Designing a minibinder for the HD domain of ribonuclease Y

A glutamate stands out at the edge of an isoleucine-rich patch on the target, the HD domain of ribonuclease Y from Treponema denticola. A helical minibinder of 94 residues is modelled against this patch. Every structure and outcome here is computed, with no laboratory measurement behind it.

Target sequence: VLQHSKEVAIIAGMIASEIGANVEIAKRGALLHDIGKGAETDSDKNHAEIGMELAKRINEDPRVVNAVGAHHNDIEPTCIESVIVQIADAISAA

Starting binder: GSAEIEREVDKLEEKYKGDPDLMTLIRFFRVLARAFNRINPRYKPPREALKIYRKFFRKFLEILEKLRKGEVTIAQAINRLKNAFIAALNALQN

Co-folded model of the target and the binder:
């Protein structure tokens, strides 16, 4: 889990750098994108929704919160960095 | 084959280099195309991979035209391009 997120963060940072997006937001969104997977849950929320709530609780940048919430297409991405995280995740899985 | 797509993208880049949003989408396509070309030999012989790549390129052209016409925002265009890329990766794996 942590190692996967590190790989996604590296890829996201590289993409952000090449296209002029915010590297730190993309890397942080990627690093945190699966934080909801580690949560014990007794609700119907998926891990992206849980992760978004956790990121909000720690006052992360709204772009990072969106990247965490949007990484499974559950909510609309609102910034380019959120889309970069989704792409980096897909590249890592391939 | 893929050299033809690279030449077409070079033409588009030159044509639109004065428009930041169009250039961002073109640069995004180049990043995704590079990833696709590194991944595809793991899954498909060159002729089959090229068919999938050409379909992805046609989707990029459709999205670029919608962005040019103002029918979508840059964020929407990038999201649509991400979806087309994920579809291309799925096609490689099936």
């Amino acid at each position: 889990v942590l190692q996967h997120s590190k790989e996604v963060a590296i890829i996201a940072g590289m993409i952000a750098s090449e296209i002029g997006a915010n590297v730190e937001i993309a890397k942080r969104g990627a690093l945190l994108h699966d934080i909801g997977k580690g949560a014990e849950t007794d609700s119907d929320k998926n891990h992206a929704e849980i992760g978004m709530e956790l990121a909000k609780r720690i006052n992360e940048d709204p772009r990072v919160v969106n990247a965490v919430g949007a990484h499974h297409n559950d909510i609309e991405p609102t910034c380019i960095e959120s889309v970069i995280v989704q792409i980096a995740d897909a590249i890592s899985a391939a | 084959g893929s050299a033809e797509i690279e030449r077409e993208v070079d033409k588009l880049e030159e044509k639109y280099k004065g428009d930041p949003d169009l250039m961002t989408l073109i640069r995004f396509f180049r990043v995704l195309a590079r990833a696709f070309n590194r991944i595809n030999p793991r899954y498909k012989p060159p002729r089959e991979a090229l068919k999938i790549y050409r379909k992805f390129f046609r989707k990029f052209l459709e999205i670029l035209e919608k962005l040019r016409k103002g029918e979508v925002t840059i964020a929407q265009a990038i999201n649509r391009l991400k979806n087309a890329f994920i579809a291309a990766l799925n096609a490689l794996q099936n």

The binder presents its second and fourth helices. Helix 2 lies against target Ile15, Ile19, Ile87 and Ile91, and its Arg34 forms a salt bridge with that glutamate, Glu18. Helix 4 runs from the target's loop at Pro77 along the target helix carrying Ile80, Val83, Gln86 and Ala90. All edits are in the binder, and each variant is compared with its parent, the best design so far.

1. What does Leu89Ile do on helix 4, where the leucine rests against target Ala90? Prediction: Computed affinity is about the same, and the parent stays. Ile89 gives up Ala90 and only grazes target Ala94, while binder Arg42 gains a hydrogen bond to the backbone of that same Ala94. These small changes may offset each other, or may both matter little.

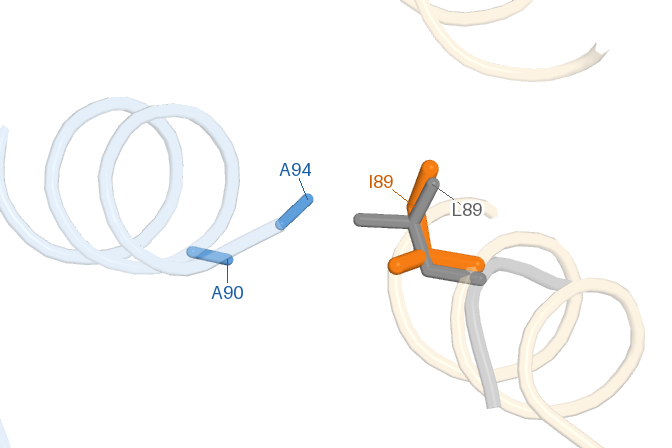
Leu89Ile beside target Ala90 and Ala94, with the old side chain in gray, the new one in orange and target residues in blue. Here and below, any dashes link polar atoms that lie close in one sampled model; some don't hold up in repeat predictions, and the text doesn't count them.

2. How does Ile78Ala fare on helix 4, where the isoleucine meets target Ile80 and Val83? Prediction: The calculation strongly favors it, and it becomes the parent. Alanine still touches both residues. Elsewhere, binder Arg27 reaches target Ile19, binder Ala75 reaches target Cys79, and binder Arg42 hydrogen-bonds to the backbone of target Ala94. The bulky isoleucine probably held the surfaces apart, whereas a methyl group lets them settle together.

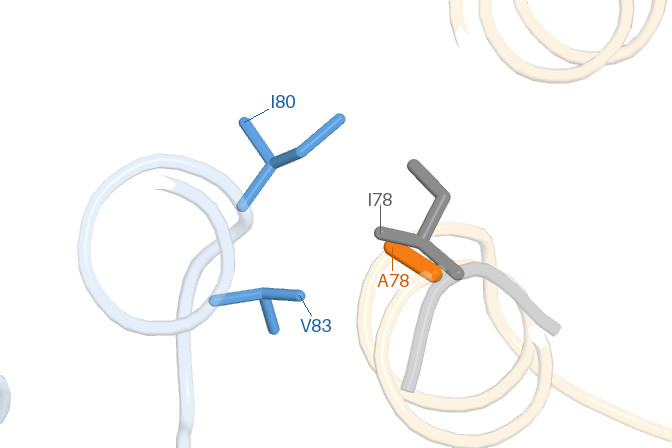
Ile78Ala with target Ile80 and Val83.

3. What follows from Thr24Tyr + Ala35Phe + Gln93Leu? On helix 2, Thr24 brushes target Ile19 and Ile80, and Ala35 sits against target Ile91; on helix 4, Gln93 grazes target Ala94. Prediction: The combination is expected to hurt and is dropped. Tyr24 leans more fully on the same isoleucines, Phe35 spreads over target Ile11, Met14, Ile15 and Ile91, and Leu93 has no lasting partner. Binder Arg27, Phe28 and Arg42 lose their contacts with target Ile19, Ile80 and Ala94, respectively. The added rings may prop helix 2 away, though no single edit can be blamed.

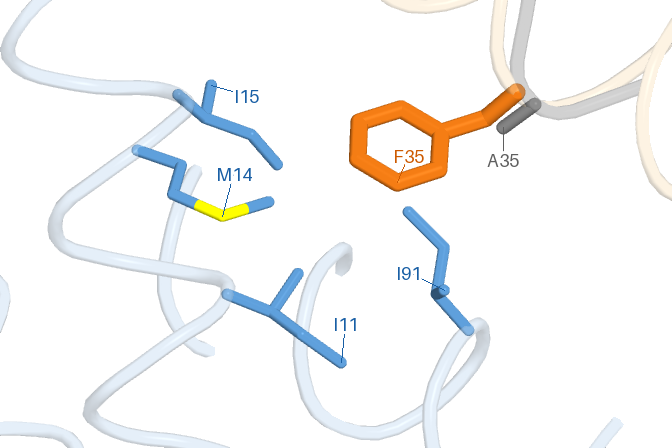
Ala35Phe with target Ile11, Met14, Ile15 and Ile91.

4. What happens with Phe28Leu on helix 2, where the ring touches target Ile15, Ile19, Ile80, Val83, Ile84 and Ile87? Prediction: The edit is predicted to strengthen binding and joins Ile78Ala in the parent. Leu28 keeps only target Ile19 and Ile87. A smaller aliphatic side chain may fit this branched, nonpolar surface more comfortably than a rigid ring, so touching more residues need not mean fitting better.

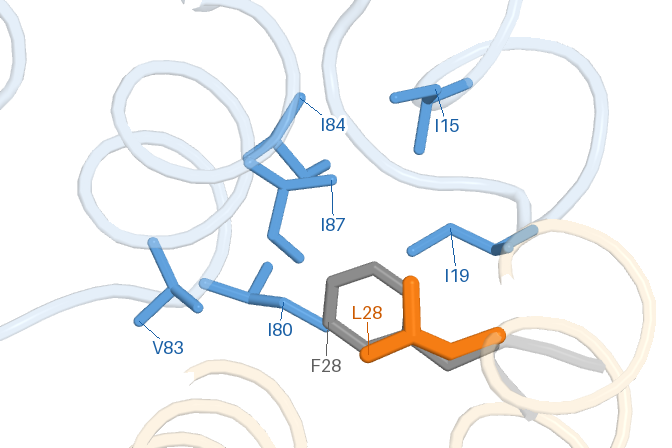
Phe28Leu among target Ile15, Ile19, Ile80, Val83, Ile84 and Ile87.

5. What is the effect of Leu32Trp on helix 2, where the leucine lies against target Ile87? Prediction: Modelled affinity decreases sharply, so leucine stays. Trp32 still meets Ile87, but binder Lys82 loses target Val83, binder Ile86 loses target Ala90, and the hydrogen bond from binder Arg42 disappears. Losses on the neighboring helix suggest that the large indole wedges the interface open.

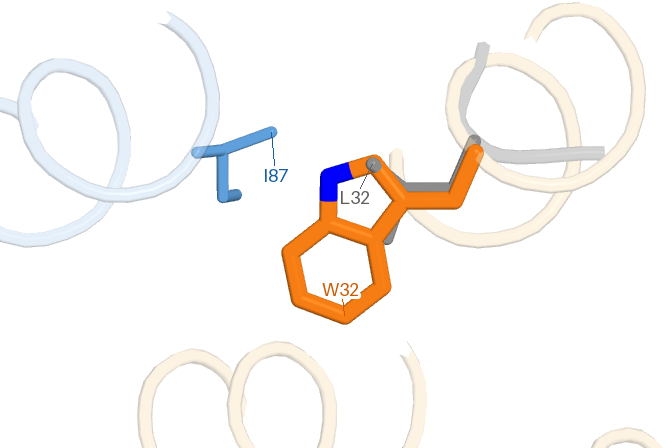
Leu32Trp next to target Ile87.

6. Does Asn40Ala matter, at a helix 2 position with no persistent target contact? Prediction: The computed effect is neutral, and the edit is not kept. Alanine finds no partner either, which probably explains why removing the polar amide makes so little difference.

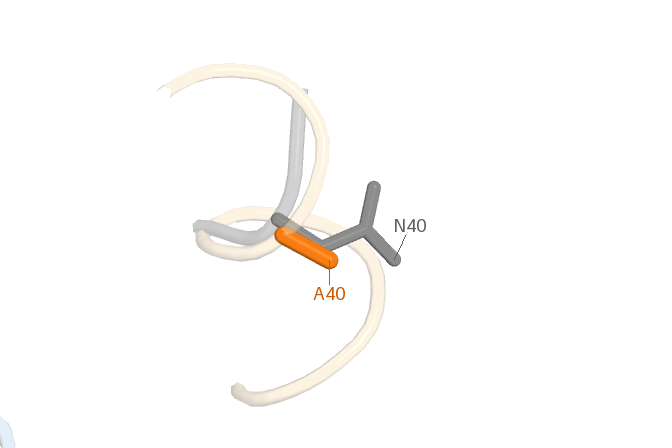
Asn40Ala, with no target residue near enough to be drawn.

7. How does Arg27Val + Val31His + Lys82Asn compare? On helix 2, Arg27 touches target Ile19, and Val31 touches target Ile15 and Glu18. On helix 4, Lys82 lies along target Val83, Gln86 and Ile87 and hydrogen-bonds to target Asn73 and Gln86. Prediction: The variant is heavily disfavored by the calculation and is set aside. Val27 meets target Glu18 and Ile19, His31 adds a hydrogen bond to Glu18, and Asn82 retains only target Ile87. Binder Leu32 and Phe85 gain nonpolar contacts, but binder Arg34 loses its salt bridge and binder Ala78 loses target Ile80. Histidine may compete for the glutamate, and asparagine may be too short, but these effects cannot be separated here.

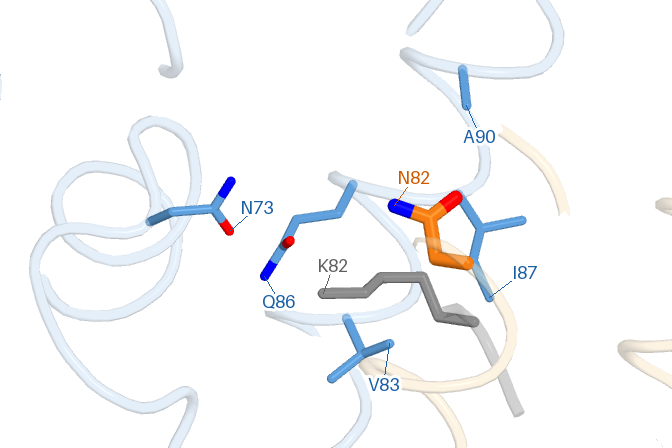
Lys82Asn with target Asn73, Val83, Gln86, Ile87 and Ala90.

8. What comes of Thr24Tyr + Leu32Ile + Asn79Leu? Thr24 lightly touches target Ile19 and Ile80, Leu32 meets target Ile87, and Asn79 on helix 4 rests on target Pro77. Prediction: The computed effect is negative, and the parent stands. Tyr24 contacts target Gly20 and Ile80, Ile32 and Leu79 keep the old partners, and binder Phe85 gains target Ile87. These contacts do not explain the decline. Thr24Tyr also appears in variant 3, which makes it suspect without isolating it.

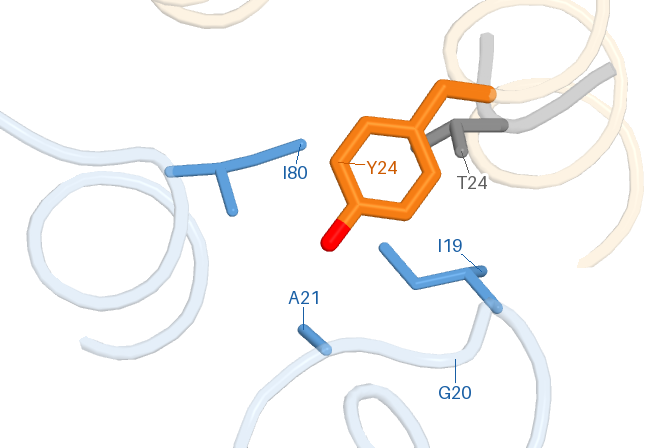
Thr24Tyr near target Ile19, Gly20, Ala21 and Ile80.

9. What does Tyr43Phe change, in a binder loop where the tyrosine just reaches target Ala94? Prediction: Expected affinity holds level, leaving the parent in place. Phe43 makes no steady contact with the target, so the hydroxyl and the glancing touch seem to contribute little.

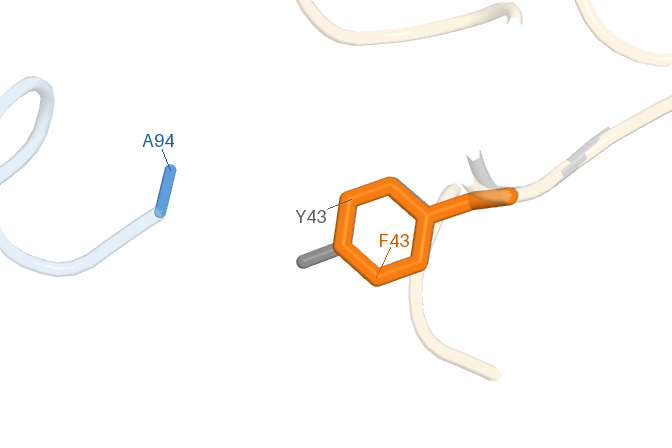
Tyr43Phe near target Ala94.

10. What about Lys82Thr, replacing the lysine that hydrogen-bonds to target Asn73 and Gln86 and lies across target Val83 and Ile87? Prediction: It is expected to weaken binding and is not carried forward. Thr82 touches only Ile87, and binder Ala78 loses target Ile80. Threonine probably lacks the reach of lysine, whose long carbon chain covers nonpolar surface while delivering an amine to the target's amides.

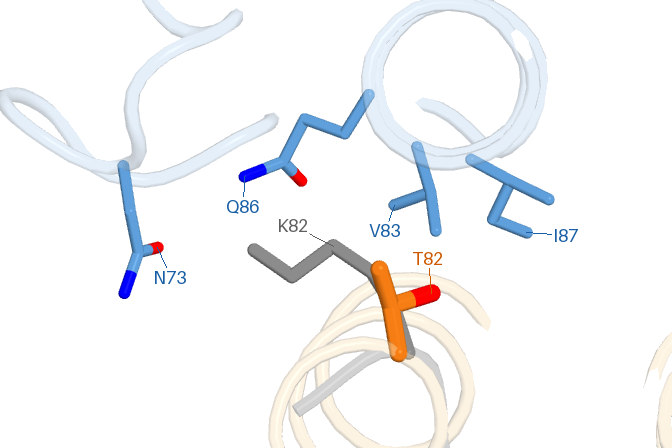
Lys82Thr with target Asn73, Val83, Gln86 and Ile87.

11. How does Lys82Val fare, putting a nonpolar side chain in place of that same lysine and its hydrogen bonds? Prediction: Computed affinity decreases steeply, and lysine stays. The binder cannot be placed reliably on the target, so no new contacts can be described. Like asparagine and threonine, valine is short, and it also has no polar group, which may be why it costs more than threonine.

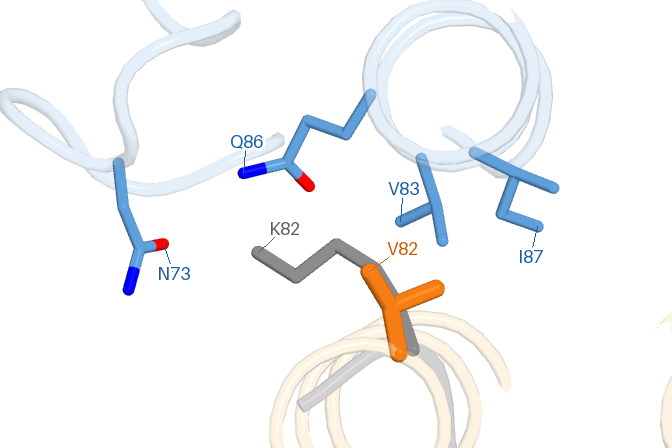
Lys82Val with target Asn73, Val83, Gln86 and Ile87.

12. What results from Val31Tyr on helix 2, where the valine contacts target Ile15 and Glu18? Prediction: The calculation has no real preference, and valine is retained. Tyr31 touches the same residues. This position probably lies at the rim, where a ring can find room without adding much.

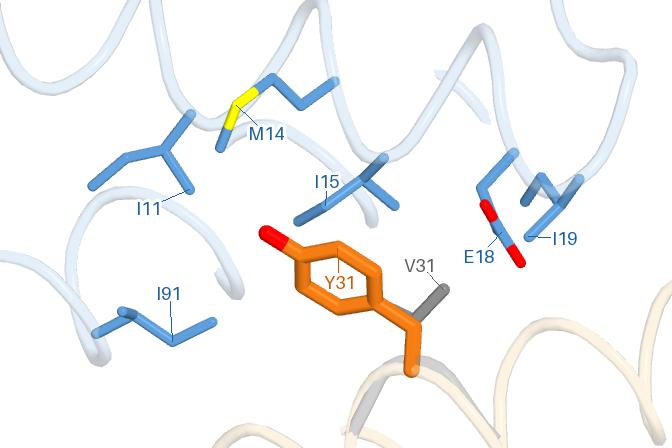
Val31Tyr with nearby target residues, including Ile15, Glu18 and Ile19.

13. Does Tyr43His make a difference, given the loop tyrosine's faint contact with target Ala94? Prediction: It is expected neither to help nor to hurt, and the parent is unchanged. His43 has no regular target partner, and binder Arg42 loses its hydrogen bond to the Ala94 backbone. That bond therefore appears dispensable.

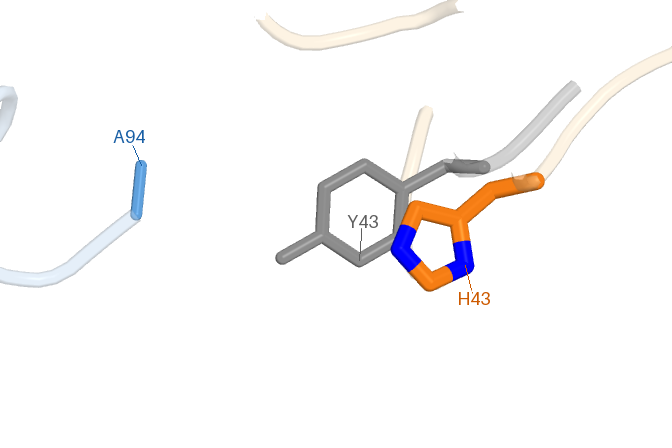
Tyr43His near target Ala94.

14. What happens when Val31Ala trims the side chain lying against target Ile15 and Glu18? Prediction: Modelled affinity is essentially unchanged, so valine remains. Ala31 leaves Ile15 and only skims Glu18. With both alanine and tyrosine tolerated, this position seems to carry little of the interface.

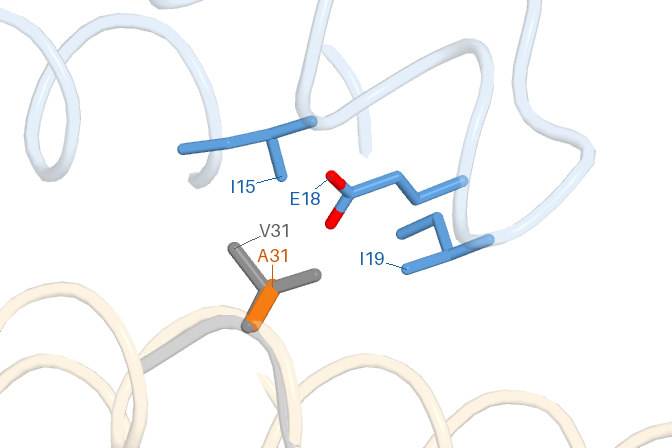
Val31Ala with target Ile15, Glu18 and Ile19.

15. What is the outcome of Arg27Lys + Ile74Asn + Leu89Lys? Arg27 leans on target Ile19, while on helix 4 Ile74 brushes target Ile80 and Leu89 covers target Ala90. Prediction: The computed effect is strongly negative, and the variant is dropped. No dependable bound arrangement emerges, so contacts cannot explain the result. Placing an amide and a charge beside nonpolar target residues is a plausible cause, but each edit's share is unknown.

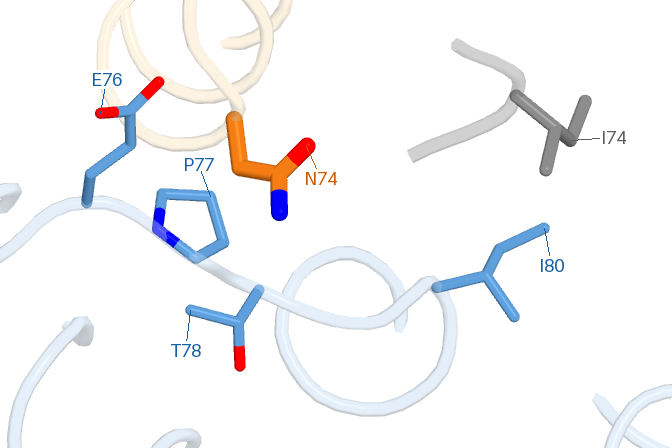
Ile74Asn, with the variant laid onto the parent's pose, near target Glu76, Pro77, Thr78 and Ile80.

16. What does Tyr43Gln + Ile74Leu + Ala75Val do? Tyr43 grazes target Ala94, Ile74 just reaches target Ile80, and Ala75 on helix 4 sits against target Cys79. Prediction: Computed affinity increases, and all three edits are kept. Leu74 rests firmly on Ile80, and Val75 spans the target loop at Pro77, Thr78 and Cys79. Gln43 has no lasting contact, and binder Arg42 loses its hydrogen bond. Since other edits at position 43 are neutral, fuller packing by helix 4 is the likeliest reason, although none of these edits is tested alone.

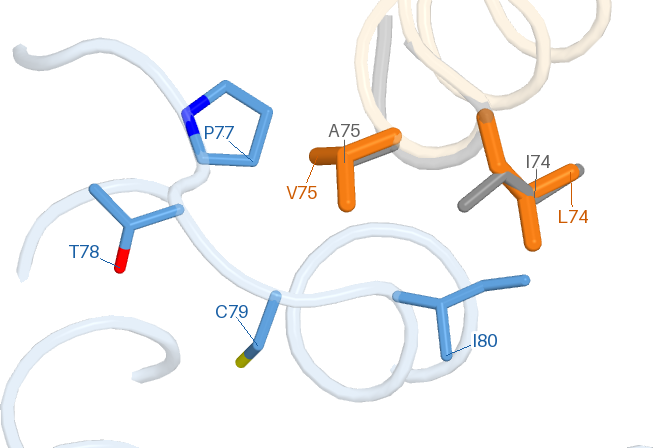
Ala75Val and Ile74Leu with target Pro77, Thr78, Cys79 and Ile80.

The best design overall is variant 16, which carries Phe28Leu + Tyr43Gln + Ile74Leu + Ala75Val + Ile78Ala. The calculation favors it greatly over the start, and its interface is predicted with confidence.

Final binder: GSAEIEREVDKLEEKYKGDPDLMTLIRLFRVLARAFNRINPRQKPPREALKIYRKFFRKFLEILEKLRKGEVTLVQAANRLKNAFIAALNALQN

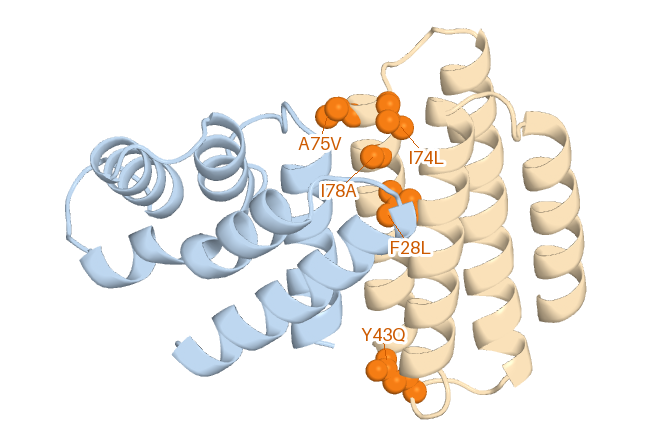
The whole final complex, with the target in pale blue, the binder in pale orange and the side chains that differ from the start as orange spheres.

What does this target want from a binder? The predictions favor closely fitted aliphatic side chains over its isoleucine-rich center. At binder position 78, facing target Ile80 and Val83, they strongly prefer alanine to isoleucine. At binder positions 28 and 32, around target Ile87, they prefer leucine to the aromatic residues tried. Binder Leu74 and Val75, favored as part of a combination, extend this nonpolar surface over target Ile80 and the adjoining loop. Binder Ala35, Ile39, Phe85, Ile86 and Leu89 cover the other end, at target Ala90, Ile91 and Ala94, though their individual worth is not established.

Among polar residues, the predictions most clearly favor binder Lys82, long enough to cross target Val83 and Ile87 and hydrogen-bond to target Gln86. The salt bridge from binder Arg34 to target Glu18 persists in the best design but is never tested alone. Binder positions 31, 40 and 43 tolerate the single edits tried, and position 89 accepts isoleucine. The predictions argue against excess bulk at binder positions 28, 32 and 78 and against short side chains at 82. Less certainly, because the evidence comes from combined edits, they also disfavor aromatic rings at 24 and 35 and polar or charged residues at 74 and 89.